# Side-chain swaps in a minibinder against a T-cell receptor alpha domain

A glutamine, able both to donate and to accept hydrogen bonds, sits among tyrosines and small hydrophobic residues on one face of the T-cell receptor alpha chain V region RL-5. This face is the target of a 69-residue minibinder, which meets it with two helices. All structures and binding outcomes described here come from computation, and none has been measured.

Target: MFSASCSVTVVVLLITVRRTNGASVTQTEGPVILSEGSSLTLNCNYQTSYSGFLFWYVQYLHEGPQLLLQSTTENQRMEHQGFHATFVKKDSSFHLHKSSLQLSDSAVYYCALRRGASNKLTLGTGTLLKVELN

Starting binder: DEEEGLSEEEQEEFRRAALKELIRSQKQLEKAILKAQKSGSAAAKREAERLREQNGQYMAKYLKAKAQQ

Computed backbone of the complex, before any changes:
Amino acid sequence: MFSASCSVTVVVLLITVRRTNGASVTQTEGPVILSEGSSLTLNCNYQTSYSGFLFWYVQYLHEGPQLLLQSTTENQRMEHQGFHATFVKKDSSFHLHKSSLQLSDSAVYYCALRRGASNKLTLGTGTLLKVELN
Amino acid sequence: DEEEGLSEEEQEEFRRAALKELIRSQKQLEKAILKAQKSGSAAAKREAERLREQNGQYMAKYLKAKAQQ
Repeated sequence: MFSASCSVTVVVLLITVRRTNGASVTQTEGPVILSEGSSLTLNCNYQTSYSGFLFWYVQYLHEGPQLLLQSTTENQRMEHQGFHATFVKKDSSFHLHKSSLQLSDSAVYYCALRRGASNKLTLGTGTLLKVELN
Repeated sequence: DEEEGLSEEEQEEFRRAALKELIRSQKQLEKAILKAQKSGSAAAKREAERLREQNGQYMAKYLKAKAQQ
């Protein structure tokens, strides 16, 4: 029998279960390079067995991360600093939009999911946005 | 949790250290992502992915420490 193969499979399953331990977040891989004044869409999709809250964080160069947007109820558009996102349960999404990019928007953007009452965030891998002069 | 027994000064020092590492990690990641895009090499892409995973861990650590403030 495949005793040694079973041991490797268990280790792989444990790693996989931890990564997909009831939650995962996938976002635009990036980098995204756009001209100032352009519109932005950064995708975020999630997978979870439970209800939760979605977040967008932004980390500007040389700074700590800041909360940009947080979901409240489904289909409610959340807005802050010209950015907006809507929590859409049907699509399992919380896509980030901005109509007209500024140079100061260059940063790494993270989508995150927090399940229920947990203090634990499931973070996307981050998307580098670089906004360039026209 | 491990941070329950820490003084307010120790918690703040932990948070500052975590922030410093995160900022350093983010700088490394940005360079690696842009290098991977420019070169297209598999090695550069693997390094960028490694750094992205590492940066995510630093981000999670910092956000946890900030929430306990």

Each mutant is made from, and compared with, the best design so far, called the parent. Swaps are always in the binder.

## 1. Gln26Tyr

Gln26, on helix 1, rests against the target's Gln59 and Val108. Swapping it for tyrosine is predicted to strengthen binding.

The ring keeps those partners and also reaches the target's Leu61 and Ala107. The backbone of binder Leu22 and the side chain of binder Asn55 now hydrogen-bond to target Gln59, although binder Ile23 and Lys27 lose touch with the loop around target His62. The gain probably comes from covering more hydrophobic surface while satisfying the glutamine. This mutant becomes the parent.

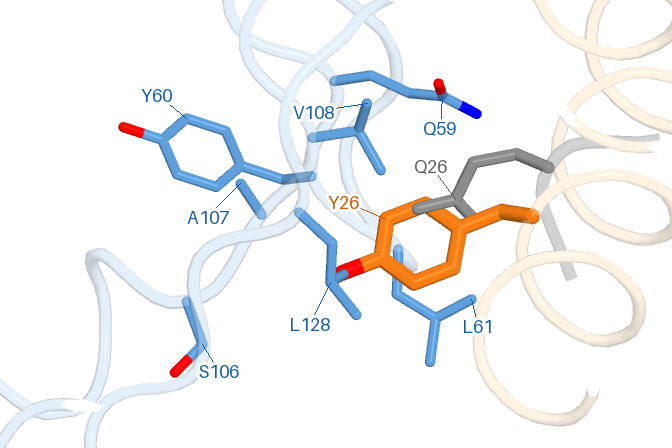
Gln26Tyr beside target Gln59, Leu61, Ala107 and Val108, with the old side chain in gray, the new one in orange and target residues in blue. In every panel, a dashed line is a polar contact in that particular model; only those that persist from model to model count as bonds in the text.

## 2. Arg52Ser and Ala60Val

On helix 2, Arg52 forms a salt bridge and a backbone hydrogen bond with target Glu29 and lies against Thr125, while Ala60 grazes target Leu123. With both swaps in place, the binder falls far below the parent in predicted binding.

Ser52 hydrogen-bonds to the backbone of target Thr125, and Val60 meets Leu123, but binder Glu30 leaves target Leu128. Losing the charge pair is a plausible cause, though the swaps are not tested separately. The parent stays.

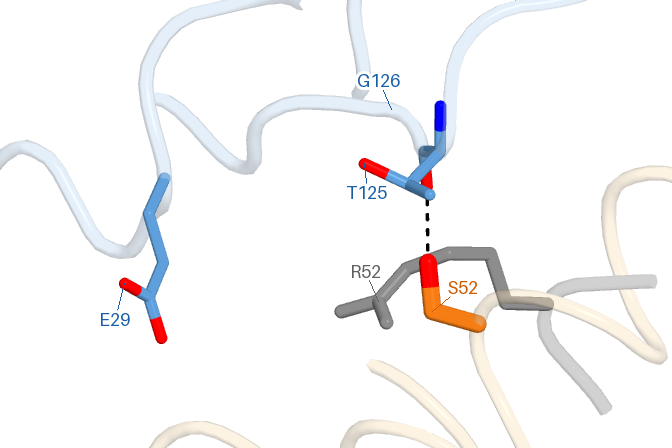
Arg52Ser with target Glu29, Thr125 and Gly126.

## 3. Gly56Ala and Ala60Ile

Gly56 makes only slight contact with the target's Tyr110 and Leu123, as Ala60 does with Leu123. Introduced together, these swaps are about neutral for modelled binding.

Ala56 remains marginal, while Ile60 settles against target Leu123 to no evident benefit. Since a branched residue is tolerated at position 60 here, suspicion for the previous result falls more on Arg52Ser. Neither swap is kept.

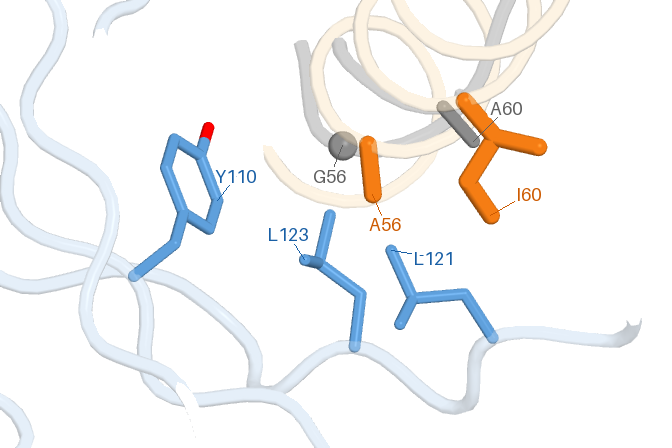
Gly56Ala and Ala60Ile with target Tyr110, Leu121 and Leu123.

## 4. Tyr26Leu

The parent's Tyr26 covers the target's Gln59, Leu61, Ala107 and Val108. With leucine there, the binder is expected to bind much less tightly.

Leu26 misses target Ala107, and the hydrogen bond from the binder's Leu22 backbone to target Gln59 disappears, though binder Glu30 picks up target Leu61. Hydrophobicity alone seems insufficient, perhaps because the helix no longer sits as well against the glutamine. Tyrosine stays.

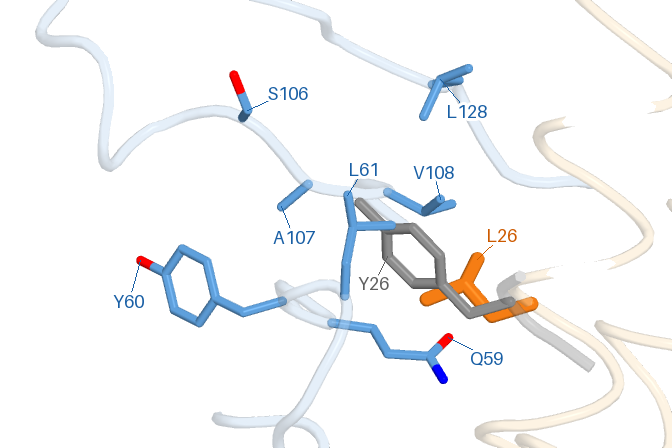
Tyr26Leu with target Gln59, Leu61, Ala107 and Val108.

## 5. Tyr26Asp

The same ring, lying over target Gln59 and its hydrophobic neighbours, now gives way to a short, charged side chain. The mutant is computed to bind far less strongly than the parent.

The binder shifts, and Asp26 ends up against target Phe55, hydrogen-bonded to Tyr57. Binder Leu22 loses its bond to target Gln59, and binder Lys27 and Glu30 leave target Leu61 and Leu128. Burying a carboxylate in the original patch is probably too costly. The swap is dropped.

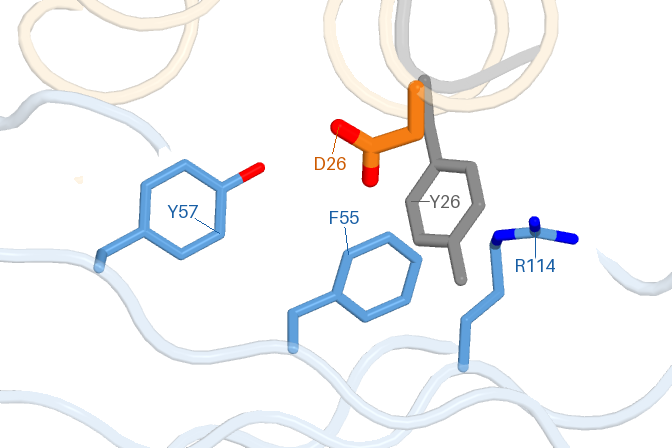
Tyr26Asp with target Phe55, Tyr57 and Arg114, the old binder laid onto the new pose.

## 6. Leu19Met and Leu63Gly

Leu19 on helix 1 brushes the target's Gly64 and Pro65, and Leu63 on helix 2 leans on target Tyr57. In the predicted comparison, the advantage goes to the parent by a wide margin.

The mutant cannot be placed reliably on the target, so its contacts are unknown. Glycine removes a hydrophobic side chain and tends to loosen helices, making it the likelier culprit, but Leu19Met may contribute. Both are discarded.

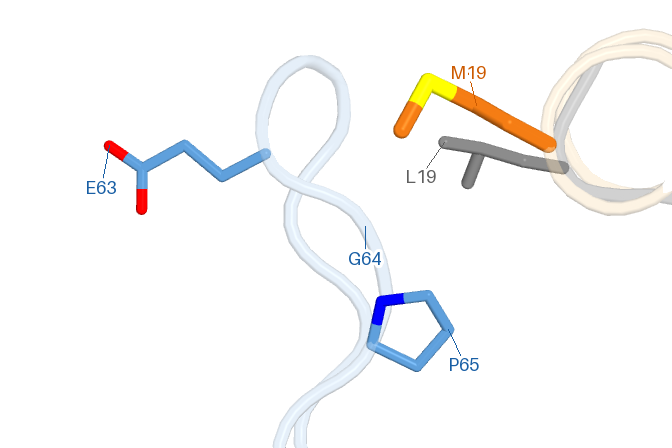
Leu19Met with target Glu63, Gly64 and Pro65, the mutant laid onto the parent's pose.

## 7. Leu34Ile and Asn55Phe

Binder Leu34 lies at the fringe of the target's Ile33, Leu128 and Lys130, while Asn55 hydrogen-bonds to target Gln59 and Tyr110. The pair of swaps sharply weakens predicted binding.

No trustworthy complex emerges. Phenylalanine cannot replace the amide's hydrogen bonds and may crowd its partners, although an effect of Leu34Ile cannot be excluded. The parent is retained.

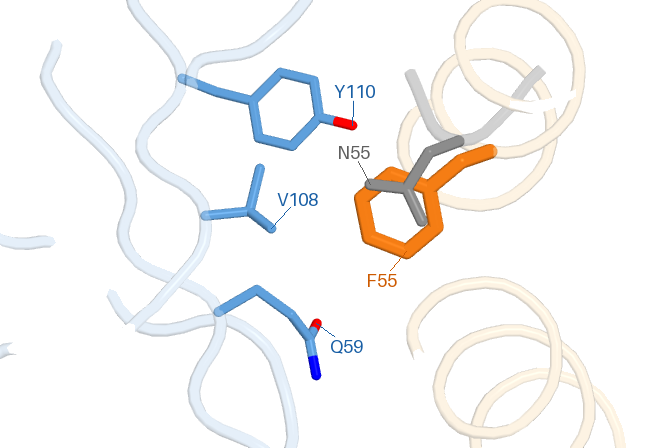
Asn55Phe with target Gln59, Val108 and Tyr110.

## 8. Tyr62Gln

Tyr62, late in helix 2, lies against target Pro65. With glutamine in its place, the modelled binder greatly underperforms the parent.

Its position on the target becomes uncertain, and here a single swap is responsible. Aromatic rings stack well on proline, and a flexible amide is probably a poor substitute. Tyr62 stays.

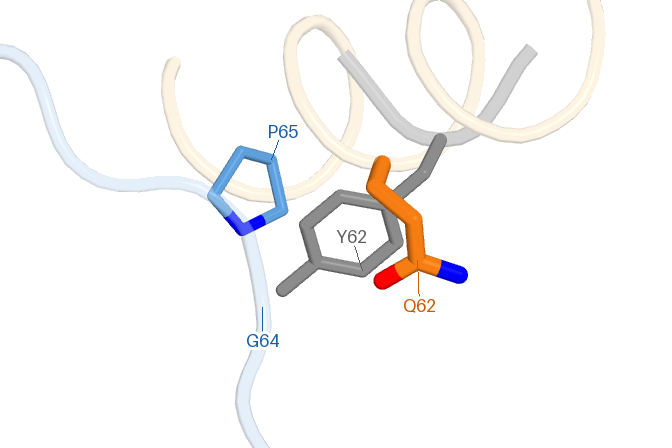
Tyr62Gln with target Gly64 and Pro65.

## 9. Tyr26Met

Methionine offers a long, flexible chain where Tyr26 spans the target's Gln59, Leu61, Ala107 and Val108. In this binder, the swap is a major setback for predicted binding.

Met26 holds only Gln59 and Val108. Binder Ile23, Glu30 and Leu63 gain contacts, but Lys27 leaves target Leu61 and Met59 leaves target Tyr57. As with leucine and aspartate, the binder's Leu22 backbone loses its bond to target Gln59, which suggests that position 26 influences how the helix is seated. The parent is unchanged.

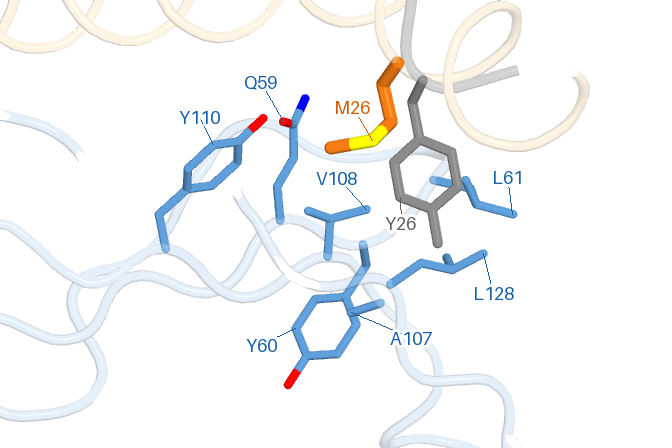
Tyr26Met with target Gln59, Leu61, Ala107 and Val108.

## 10. Arg52Ala and Leu63Tyr

Arg52 pairs with target Glu29 and touches Thr125, and Leu63 contacts target Tyr57. With these swaps, the binder appears in the prediction to bind much less tightly.

No binding arrangement is well supported. Alanine cannot form the salt bridge, and tyrosine may be too bulky at position 63. Either could explain the loss, and neither is carried forward.

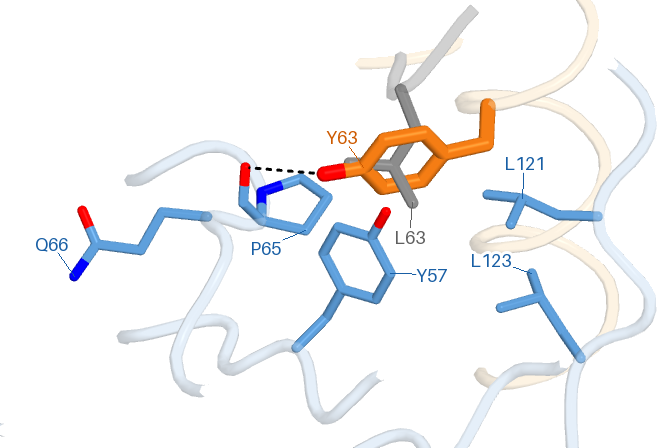
Leu63Tyr with target Tyr57, Pro65, Leu121 and Leu123.

## 11. Lys27Glu and Asn55Asp

Lys27 rests on target Leu61, and Asn55 bonds to target Gln59 and Tyr110. Both swaps add negative charge, and the mutant is predicted to bind far less strongly than the parent.

The complex is too uncertain to read. Aspartate has nearly the shape of asparagine but cannot donate a hydrogen bond and is costly to bury, which may explain the result. This pair alone cannot assign blame, and it is set aside.

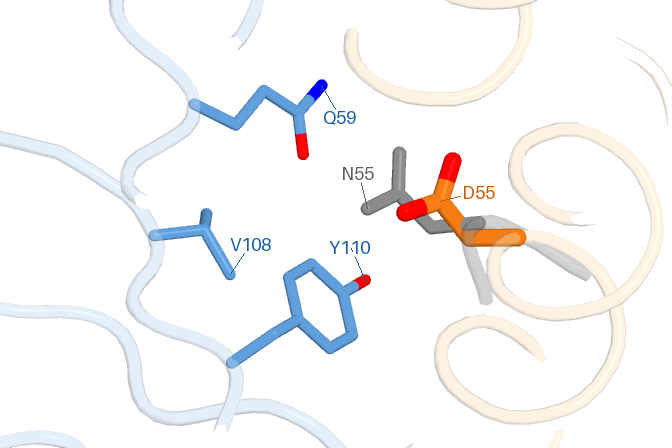
Asn55Asp with target Gln59, Val108 and Tyr110, the mutant laid onto the parent's pose.

## 12. Ile33Gln

The binder's Ile33, on helix 1, touches the target's Pro31 and Leu128. Set against the parent, the glutamine mutant has the advantage in computed binding.

Gln33 keeps both partners. Binder Tyr26 now also reaches target Tyr60 and Leu128, and binder Arg52 lies closer against target Glu29, while binder Gln37 leaves Pro31. The contacts at position 33 do not explain the gain, which may reflect a small resettling of the helices. This mutant is the new parent.

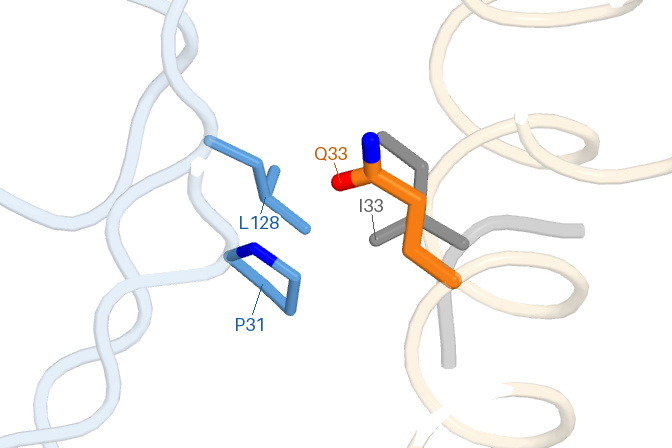
Ile33Gln with target Pro31 and Leu128.

## 13. Lys27Glu and Gln37Asp

Lys27 still rests on target Leu61, and Gln37 only skims the target's Pro31 and Ile33. Together, the swaps strengthen predicted binding.

Glu27 lies against target His62 and hydrogen-bonds to it, and Asp37 forms a salt bridge with target Lys130. Binder Glu49 is also no longer close to the like-charged target Glu29, while binder Glu30 trades target Leu128 for Leu61. Better charge and polar matching probably helps, though the credit cannot be divided. Glu27 is tolerated here, which points toward Asn55Asp as the problem in mutant 11. Both swaps enter the parent.

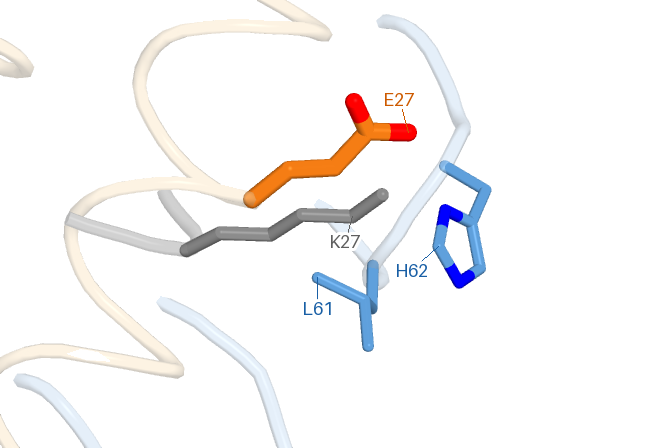
Lys27Glu with target Leu61 and His62.

## 14. Leu22Phe and Ala67Leu

Leu22 sits against the target's Gln59 and Pro65, with its backbone bonded to Gln59, and Ala67 barely reaches target Asn119. With the larger side chains, the binder falls well short of the parent in modelled binding.

Phe22 keeps the leucine's contacts, Leu67 meets target Leu121, and binder Met59 exchanges target Gln59 for Tyr57. These changes do not account for so large a loss. Both swaps are dropped.

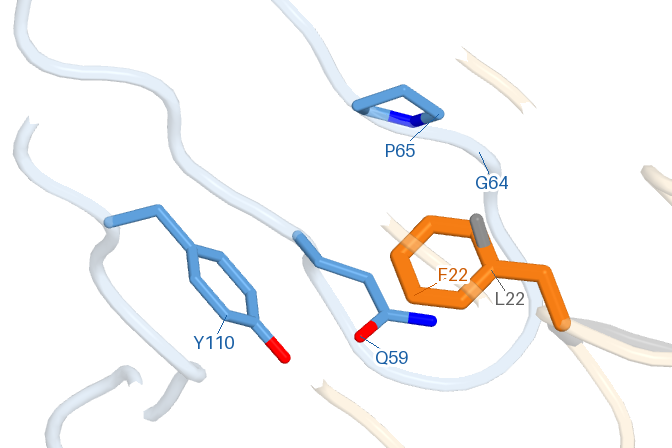
Leu22Phe with target Gln59, Gly64, Pro65 and Tyr110, the old binder laid onto the new pose.

## 15. Tyr26Val and Glu27Asn

Tyr26 now touches the target's Gln59, Tyr60, Leu61, Ala107, Val108 and Leu128, and Glu27 bonds to target His62. Introduced together, the swaps are a severe setback for predicted binding.

The mutant finds no dependable placement. Both new residues are shorter and less favorable in a helix, so they may disturb this stretch as well as lose contacts. The parent stands.

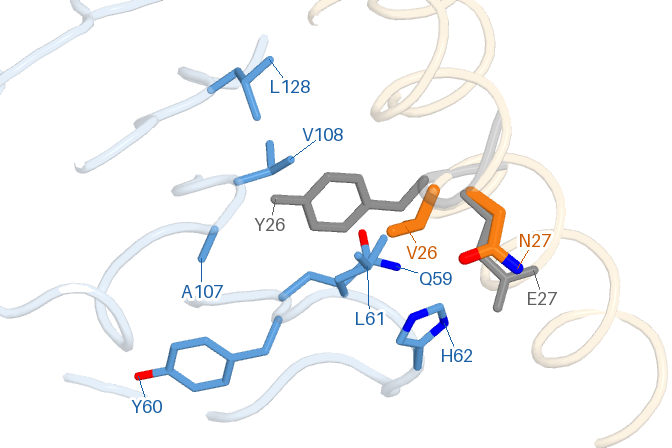
Tyr26Val and Glu27Asn with target Gln59, Leu61, His62 and Val108, the mutant laid onto the parent's pose.

## 16. Tyr26Asn and Glu30Gln

Tyr26 spans the same broad patch around target Gln59, and Glu30 rests on target Leu61. With both replaced by amides, the binder is expected to bind about as tightly as the parent.

Asn26 touches only target Gln59, and Gln30 stays on Leu61. Binder Glu27 gains target Leu61, binder Leu29 gains Leu128, and binder Arg52 bonds to the backbone of target Thr125. The Leu22 backbone bond to target Gln59 also survives. These contacts may offset the missing ring, so an aromatic residue is not indispensable in this setting, although the role of Gln30 is unresolved. Without a clear gain, the parent is kept.

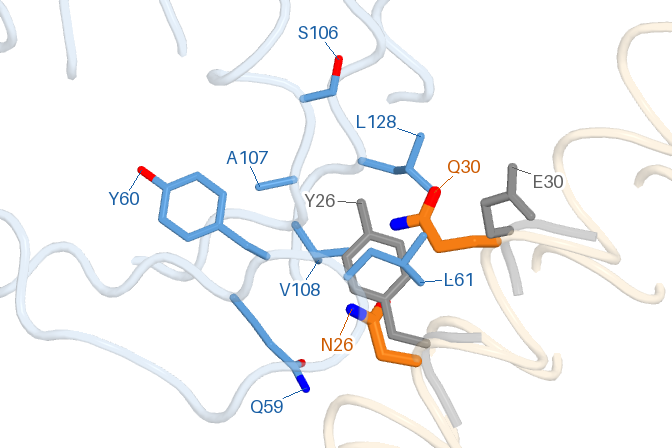
Tyr26Asn and Glu30Gln with target Gln59, Leu61, Val108 and Leu128.

## The resulting binder

The best design is mutant 13, carrying Gln26Tyr, Lys27Glu, Ile33Gln and Gln37Asp. It is predicted to bind far better than the starting binder, and its interface is modelled with confidence.

Final binder: DEEEGLSEEEQEEFRRAALKELIRSYEQLEKAQLKADKSGSAAAKREAERLREQNGQYMAKYLKAKAQQ

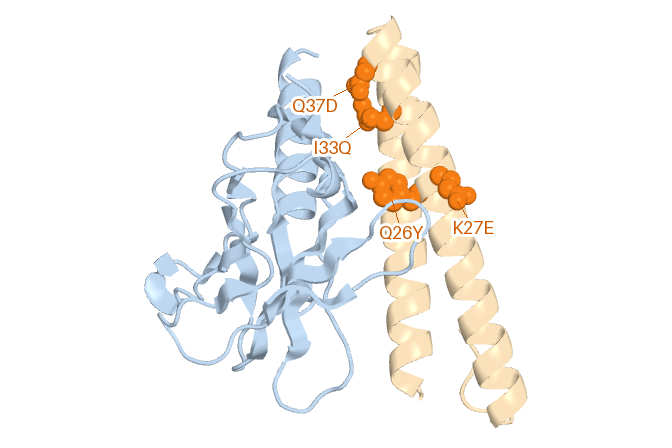
The final complex, with the target in pale blue, the binder in pale orange and side chains that differ from the start as orange spheres.

## What this target wants from a binder

The predictions favor a binder organized around target Gln59, with hydrogen bonds from the Leu22 backbone and from a neutral amide at position 55, which also bonds to target Tyr110. At binder position 26 they favor tyrosine, spread over target Leu61, Ala107 and Val108. Asparagine, accompanied by Gln30, does about as well.

Along helix 2, the favored design keeps Met59 against target Pro65, Tyr110 and Leu123, the ring of Tyr62 on target Pro65, and Leu63 on target Tyr57 and Leu121. Toward the edges, polar binder residues suit the site: Gln33 beside target Pro31 and, as a pair, Glu27 at target His62 and Asp37 at target Lys130.

The predictions disfavor leucine, methionine or aspartate at binder position 26 and glutamine at 62. They also argue against replacing Arg52, Asn55 or Leu63, although that evidence comes only from paired swaps. Added bulk brings no predicted gain at positions 56 and 60, and a large predicted loss at 22 and 67 together, so a new contact is not in itself a sign of a better design.